A nanobody against ribosome hibernation promoting factor

The target was ribosome hibernation promoting factor, a bacterial protein that helps hold idle ribosomes in an inactive state. The site was a largely helical surface with a neighbouring loop. Every structure and outcome here came from prediction, and no binding was measured.

The target sequence was: MQFQLSGQQIEVTPALRDHATAKLDRLTRLDEKLISLAIVLSVDKLRQRAEGTLGVIGATLHAEATEADMYASIDVLFDKLVNQLRKHREKVSDKHQQEAREARQYG

The starting nanobody was: QVQLVESGGGLVQAGGSLRLSCAASGSISSFDRVGWYRQAPGKQRELVAAILSSGSIYYADSVKGRFTLSRDNAKNTVYLQMNSLKPEDTAVYYCNVYDGGSYWGQGTQVTVSS

Folding the sequences together gives this model.
């Protein structure tokens, strides 16, 4: 999986990079075929925003979080991405079961 | 589920020291992030210090060199040693754990008199 972490008008410190990098396995444990993750960190006035775009086979999943500090925003962002990835995998599984039933009906 | 109990707050003169403790009901070595926030009257809650997912320790610029965060895994306790206290450090201090969600203690008052 390709991983990019960037800042909009904010420095991505080694501490921020290490924090985000340490959370990557929460996604890869769920799906070994993830393509990419791009995270953009930004500050608008007092709002600490983390935005993430997760590329999977056949889809792009997007989430954002804004918390009192950037470490909290990264935590919440990853929780949202994990939840969206889990829901996406359920949709794919349900579609495969429906296609299998339909194939058997004609076979 | 995590329950957090803070202790160690109080009244102290400027230049003094206090040590805050936060006892957790679960293992603190497995949490994504654990640390301390503070909130002064009329101000936003701010992050003071935290042990991050990476194992690194973050300190706010306003407390670097004066505050030290540590943990004792055997006691499931996180400590904030606060030295060279200033009136600006007066606030309610909250223990915080992040692990699939935020868990907060009840807060402990720290008052630094000039």
């Amino acid at each position: 999986m390709q991983f990019q972490l960037s800042g909009q008008q904010i420095e991505v410190t080694p501490a921020l990079r290490d924090h985000a990098t340490a959370k990557l396995d929460r996604l890869t444990r769920l799906d070994e075929k993830l393509i990419s993750l791009a995270i953009v960190l930004s500050v608008d006035k007092l709002r600490q925003r983390a935005e993430g775009t997760l590329g999977v086979i056949g889809a792009t999943l997007h989430a954002e979080a804004t918390e009192a500090d950037m470490y909290a925003s990264i935590d919440v962002l990853f929780d949202k991405l994990v939840n969206q990835l889990r829901k996406h995998r359920e949709k794919v599984s349900d579609k495969h079961q429906q296609e299998a039933r339909e194939a058997r009906q004609y076979g | 589920q995590v329950q957090l109990v803070e202790s160690g707050g109080g009244l102290v003169q400027a230049g003094g020291s206090l040590r805050l403790s936060c006892a957790a009901s679960g293992s603190i070595s497995s949490f994504d992030r654990v640390g301390w926030y503070r909130q002064a009257p009329g101000k936003q809650r701010e992050l003071v210090a935290a042990i991050l997912s990476s194992g690194s320790i973050y300190y706010a610029d306003s407390v670097k060199g004066r505050f030290t965060l540590s943990r004792d895994n055997a006691k499931n306790t996180v400590y904030l040693q606060m030295n060279s206290l200033k009136p600006e450090d007066t606030a309610v201090y909250y223990c915080n754990v992040y692990d699939g969600g935020s868990y907060w203690g009840q807060g402990t008052q720290v008052t630094v008199s000039s």

Residues were numbered sequentially along each chain, without an antibody numbering scheme. The nanobody's CDR1 reached target K23, R26 and D75, its CDR2 lay against target D18, H19 and Y71, and its CDR3 met target D75, V76 and D79. Framework residues Y37 and L47 touched target D69. Each candidate carried substitutions in the nanobody and was compared with the parent sequence, the best design up to that point.

The first candidate was S53H, in CDR2, where the serine made a backbone hydrogen bond to target H19. Computed binding went down. The complex could not be modelled with confidence, and since a backbone bond needs no particular side chain, the contacts offered no clear explanation.

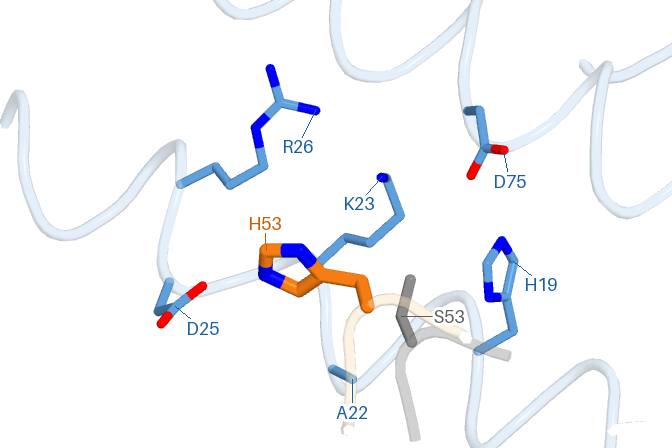
S53H is shown near target H19, K23 and D25, with the old side chain gray, the new one orange and target residues blue. Here and below, any dashes link polar atoms that lie close in one sampled model; the text follows the consensus of the predictions, so the two can differ.

D32Y changed the CDR1 aspartate that formed salt bridges with target K23 and R26. Computed binding fell, with no reliable placement of the nanobody. A neutral tyrosine probably could not replace a negative charge between those basic side chains.

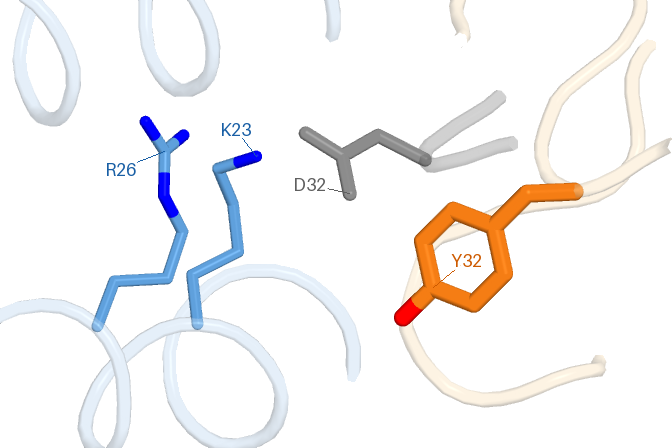
D32Y is overlaid on the earlier pose beside target K23 and R26.

Next door, R33S replaced an arginine that paired with target D75. This lowered computed binding and left the pose uncertain. Serine is short and uncharged, so the lost salt bridge was a likely cause.

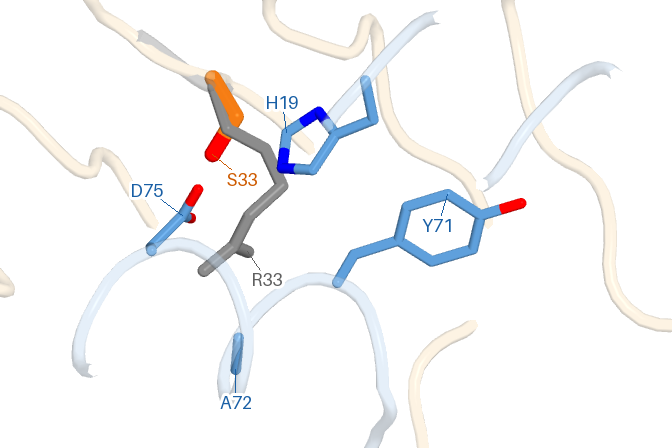
R33S is overlaid on the earlier pose near target H19, Y71 and D75.

In CDR3, G100N added a side chain where glycine only grazed target D79. Computed binding went up, and this candidate became the parent sequence. The asparagine also just brushed D79, so its contacts did not account for the gain.

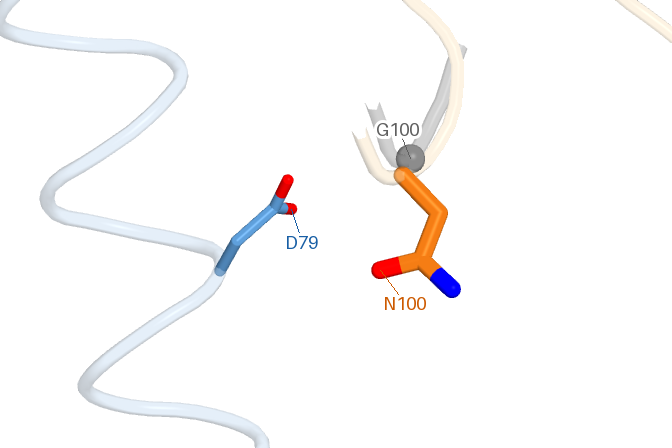
G100N is shown beside target D79.

D32W and N100R came together. Besides its salt bridges, D32 now sat near the like charge of target D79, which N100 touched lightly. Computed binding dropped sharply, and no dependable pose emerged. Losing the negative charge at 32 again seemed a plausible cause, though the arginine may have contributed.

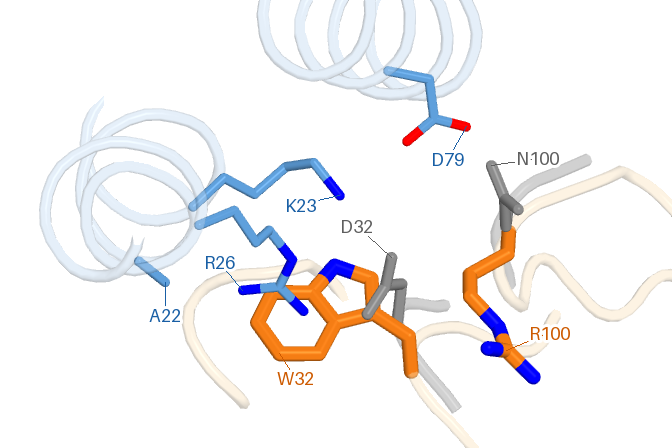
D32W and N100R are overlaid on the earlier pose near target K23, R26 and D79.

G101L altered another CDR3 glycine with only a glancing contact to target D79. The result was a large fall in computed binding and an uncertain complex. So faint a contact explained little, but the loop may have needed glycine's backbone freedom.

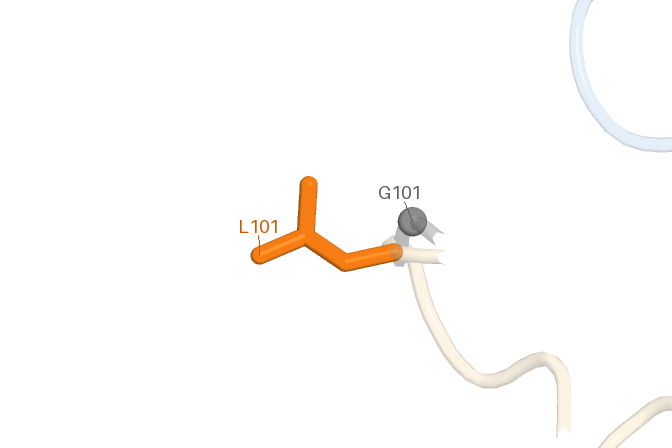
G101L is shown with no target residue close enough to be drawn.

The next candidate combined S53L and S54D in CDR2, where S53 bonded through its backbone to target H19 and S54 rested against target D18. Computed binding went far down, without a trustworthy pose. An aspartate beside D18 could have been repelled, but the two effects were not separated.

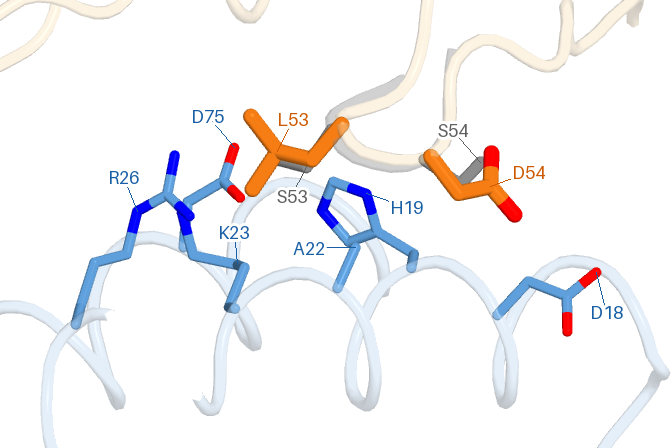
S53L and S54D are overlaid on the earlier pose near target D18, H19 and K23.

D32Y returned alongside L52Y, exchanging both the partner of target K23 and R26 and a CDR2 leucine that lay against target H19 and Y71. Computed binding declined steeply, and the nanobody could not be placed reliably. D32Y had already been unfavourable alone, which left the share of L52Y unclear.

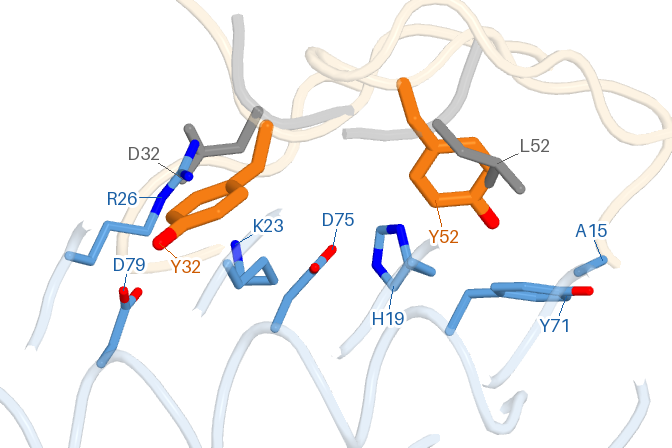
L52Y and D32Y are overlaid on the earlier pose near target H19, K23, R26 and Y71.

Y98W and G101R both lay in CDR3. Y98 rested on target D75, V76 and D79 and hydrogen-bonded to D79, while G101 skimmed that same aspartate. Down went computed binding, by a wide margin, with the pose unresolved. Tryptophan lacks tyrosine's hydroxyl and arginine lacks glycine's flexibility, and either could have mattered.

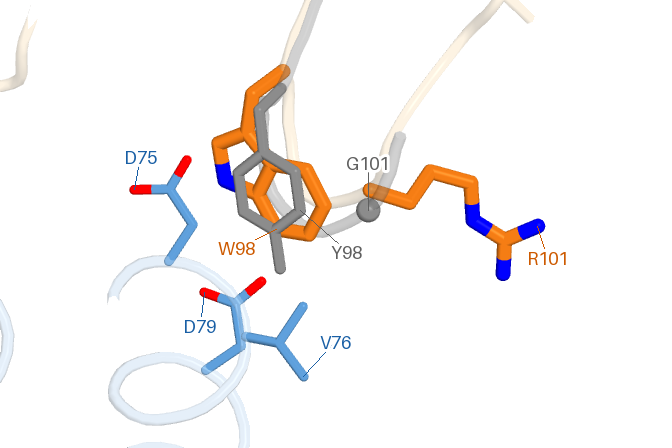
Y98W and G101R are overlaid on the earlier pose near target D75, V76 and D79.

L52T with Y98S shortened the leucine against target H19 and Y71 and the tyrosine against target D75, V76 and D79. Computed binding fell heavily, and the model found no convincing arrangement. These small polar side chains presumably left too little surface in contact.

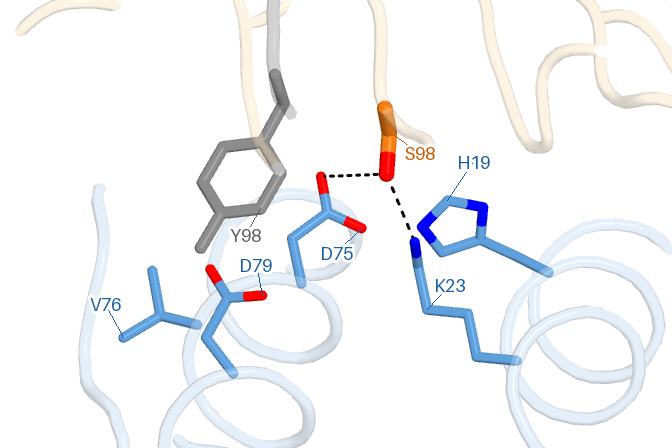
Y98S is shown near target D75, V76 and D79.

S53G and Y58F each trimmed a CDR2 side chain, at the backbone bond to target H19 and at a ring resting against target Y71. Computed binding was much lower, and the pose was doubtful. Both contacts could in principle have survived, so the reason was unclear, although glycine may have loosened the loop.

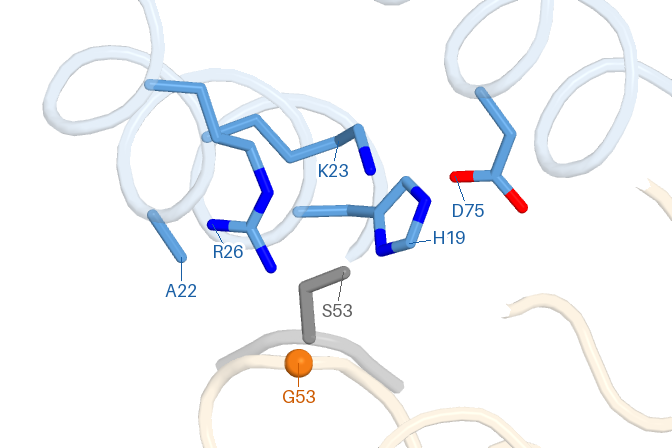
S53G is overlaid on the earlier pose near target H19, A22 and K23.

Y58W and Y98H swapped in different rings for the tyrosines at target Y71 and at target D75, V76 and D79. A large drop in computed binding followed, with no secure pose. Ring shape or hydrogen-bond reach may have mattered, at either position.

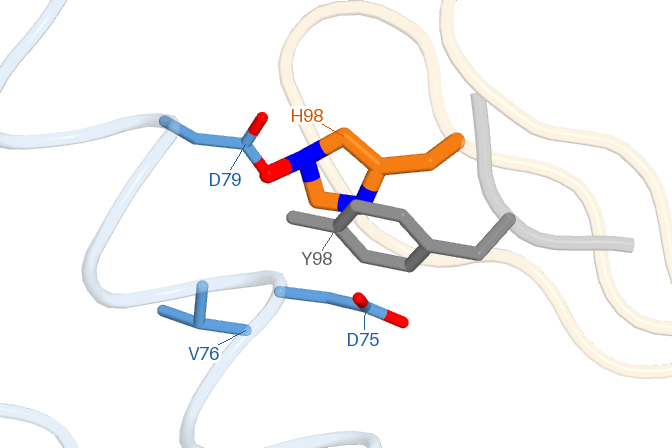
Y98H is shown near target D75, V76 and D79.

D32E lengthened the acid paired with target K23 and R26, while Y58N removed the ring against target Y71. Computed binding went down substantially, and the complex was again uncertain. Since the charge was kept, altered salt-bridge geometry or lost aromatic contact was the likelier cause.

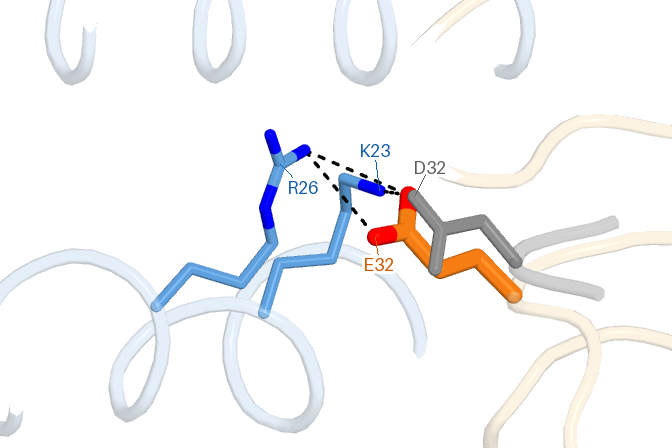
D32E is shown beside target K23 and R26.

L52F, on its own, replaced the leucine touching target H19 and Y71. Computed binding fell a long way, leaving no credible pose. Phenylalanine is also hydrophobic, so this position appeared to need a particular shape as well as a nonpolar surface.

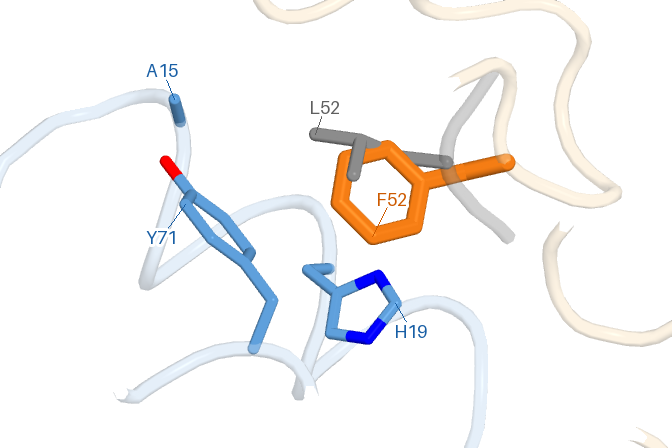
L52F is overlaid on the earlier pose near target A15, H19 and Y71.

L52P was paired with Y98F, changing that same leucine and the tyrosine hydrogen-bonded to target D79. The pair cut computed binding severely and gave no reliable complex. Proline could have distorted CDR2, and phenylalanine had no hydroxyl to offer D79, but neither was isolated here.

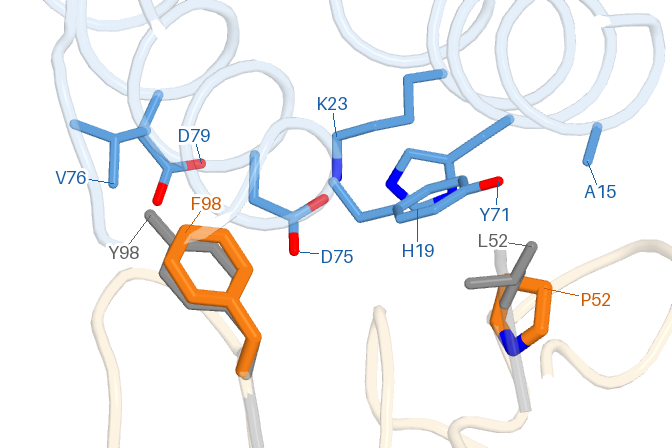
Y98F and L52P are overlaid on the earlier pose near target H19, Y71, D75 and D79.

L52Y was then tried alone, again at the contact with target H19 and Y71. Computed binding dropped greatly, with the placement in doubt. The substitution was therefore unfavourable even with D32 intact, and, like phenylalanine, the flat ring probably fitted poorly where a branched leucine had been.

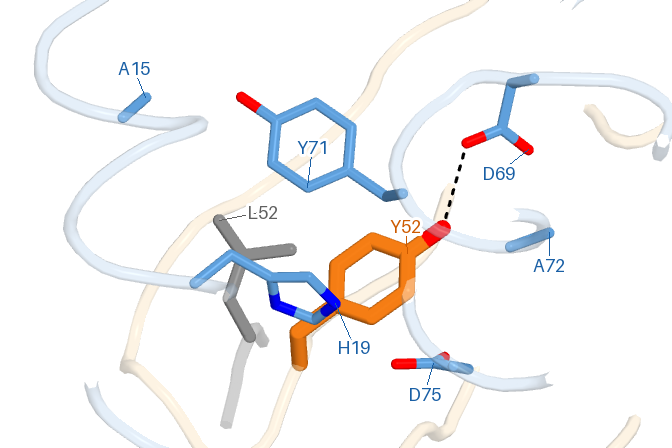
L52Y is shown near target A15, H19 and Y71.

S53Y and N100A changed the serine whose backbone bonded to target H19 and the asparagine at the edge of target D79. Computed binding went up greatly, and this candidate became the parent sequence. Y53 kept the backbone bond, lay along target A22, K23, D25 and R26, and hydrogen-bonded to D25, while A100 still only grazed D79.

The surrounding contacts shifted too. Binder R33 gave up target A72 and settled against target H19 and Y71, binder S54 traded simple contact with target D18 for a hydrogen bond, and binder L47 left target D69. Tyrosine's ring could plausibly cover the helix while its hydroxyl reached D25, a combination that histidine, leucine and glycine may have been unable to match. Neither substitution was tested alone, however, so the gain belonged to the pair.

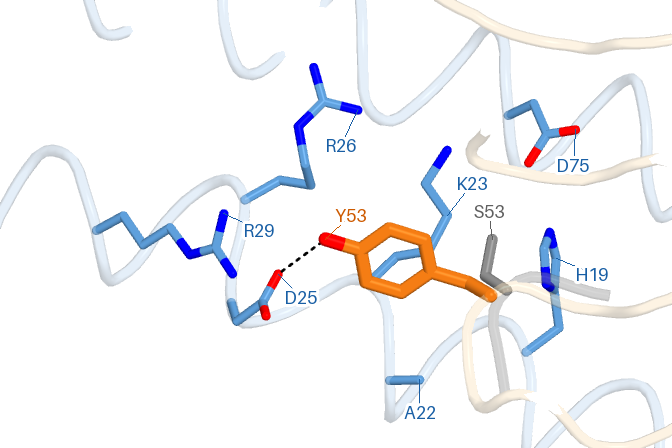
S53Y is shown near target H19, A22, K23, D25 and R26.

On this new parent sequence, Y98E replaced the tyrosine lying over target D75, V76 and D79. Computed binding went down steeply, and confidence in the pose was lost. Glutamate removed the ring and brought a negative charge toward the aspartates, probably adding repulsion to the loss of contact.

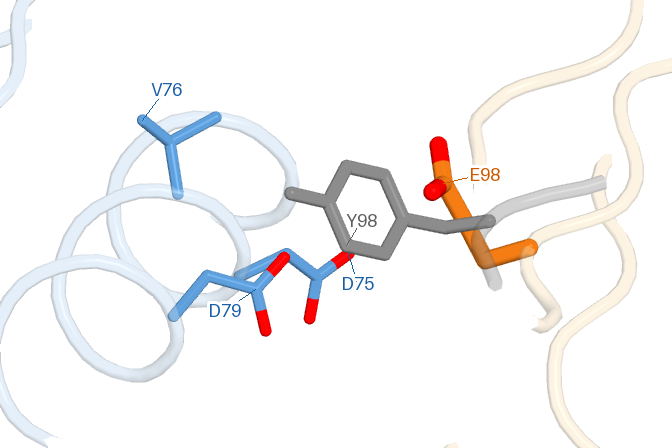
Y98E is overlaid on the earlier pose near target D75, V76 and D79.

L52G removed the side chain that touched target H19 and Y71. Computed binding suffered a large fall, with no dependable pose. Glycine likely left a gap and the aromatic rings had likely been the wrong shape, suggesting a close fit around leucine.

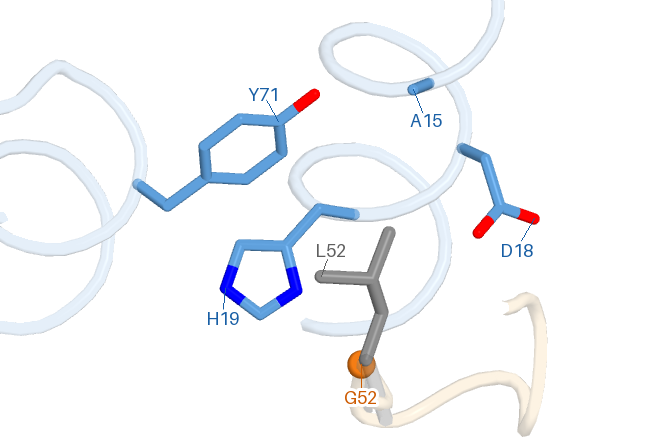
L52G is overlaid on the earlier pose near target D18, H19 and Y71.

The best design overall carried S53Y and, by way of asparagine, G100A. Its computed binding was far above that of the start, and its interface was predicted with confidence.

Its sequence was: QVQLVESGGGLVQAGGSLRLSCAASGSISSFDRVGWYRQAPGKQRELVAAILYSGSIYYADSVKGRFTLSRDNAKNTVYLQMNSLKPEDTAVYYCNVYDAGSYWGQGTQVTVSS

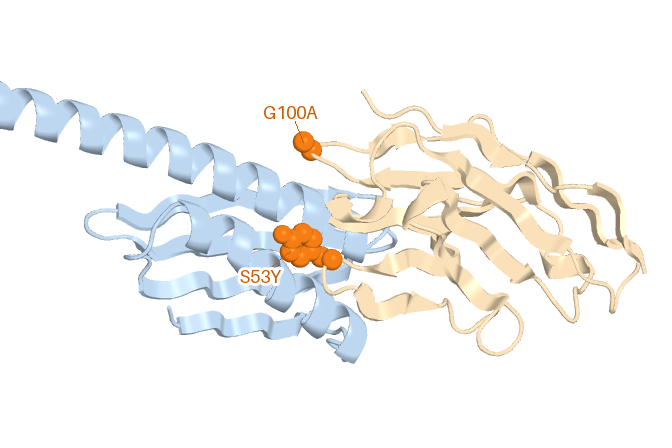
The whole final complex is shown with the target pale blue, the binder pale orange and the side chains that differ from the start as orange spheres.

Taken together, the predictions favoured complementary charges in CDR1, with aspartate at binder position 32 for target K23 and R26 and arginine at 33 for target D75. They favoured leucine at 52 against target H19 and Y71, and tyrosine at 98 over target D75, V76 and D79. Tyrosine at 53, reaching target D25, was favoured in company with alanine at 100. The best model also kept binder S54 bonded to target D18 and binder Y58 against target Y71, though these were only varied in pairs. Its framework contacts, Y37 with target D69 and L47 with target Y71, were never varied.

The predictions argued against neutralising positions 32 or 33, putting an aromatic ring or glycine at 52, and replacing glycine 101 with a large side chain, despite its faint contact. They also discouraged adding an acid beside the target's own aspartates, most clearly at binder position 98.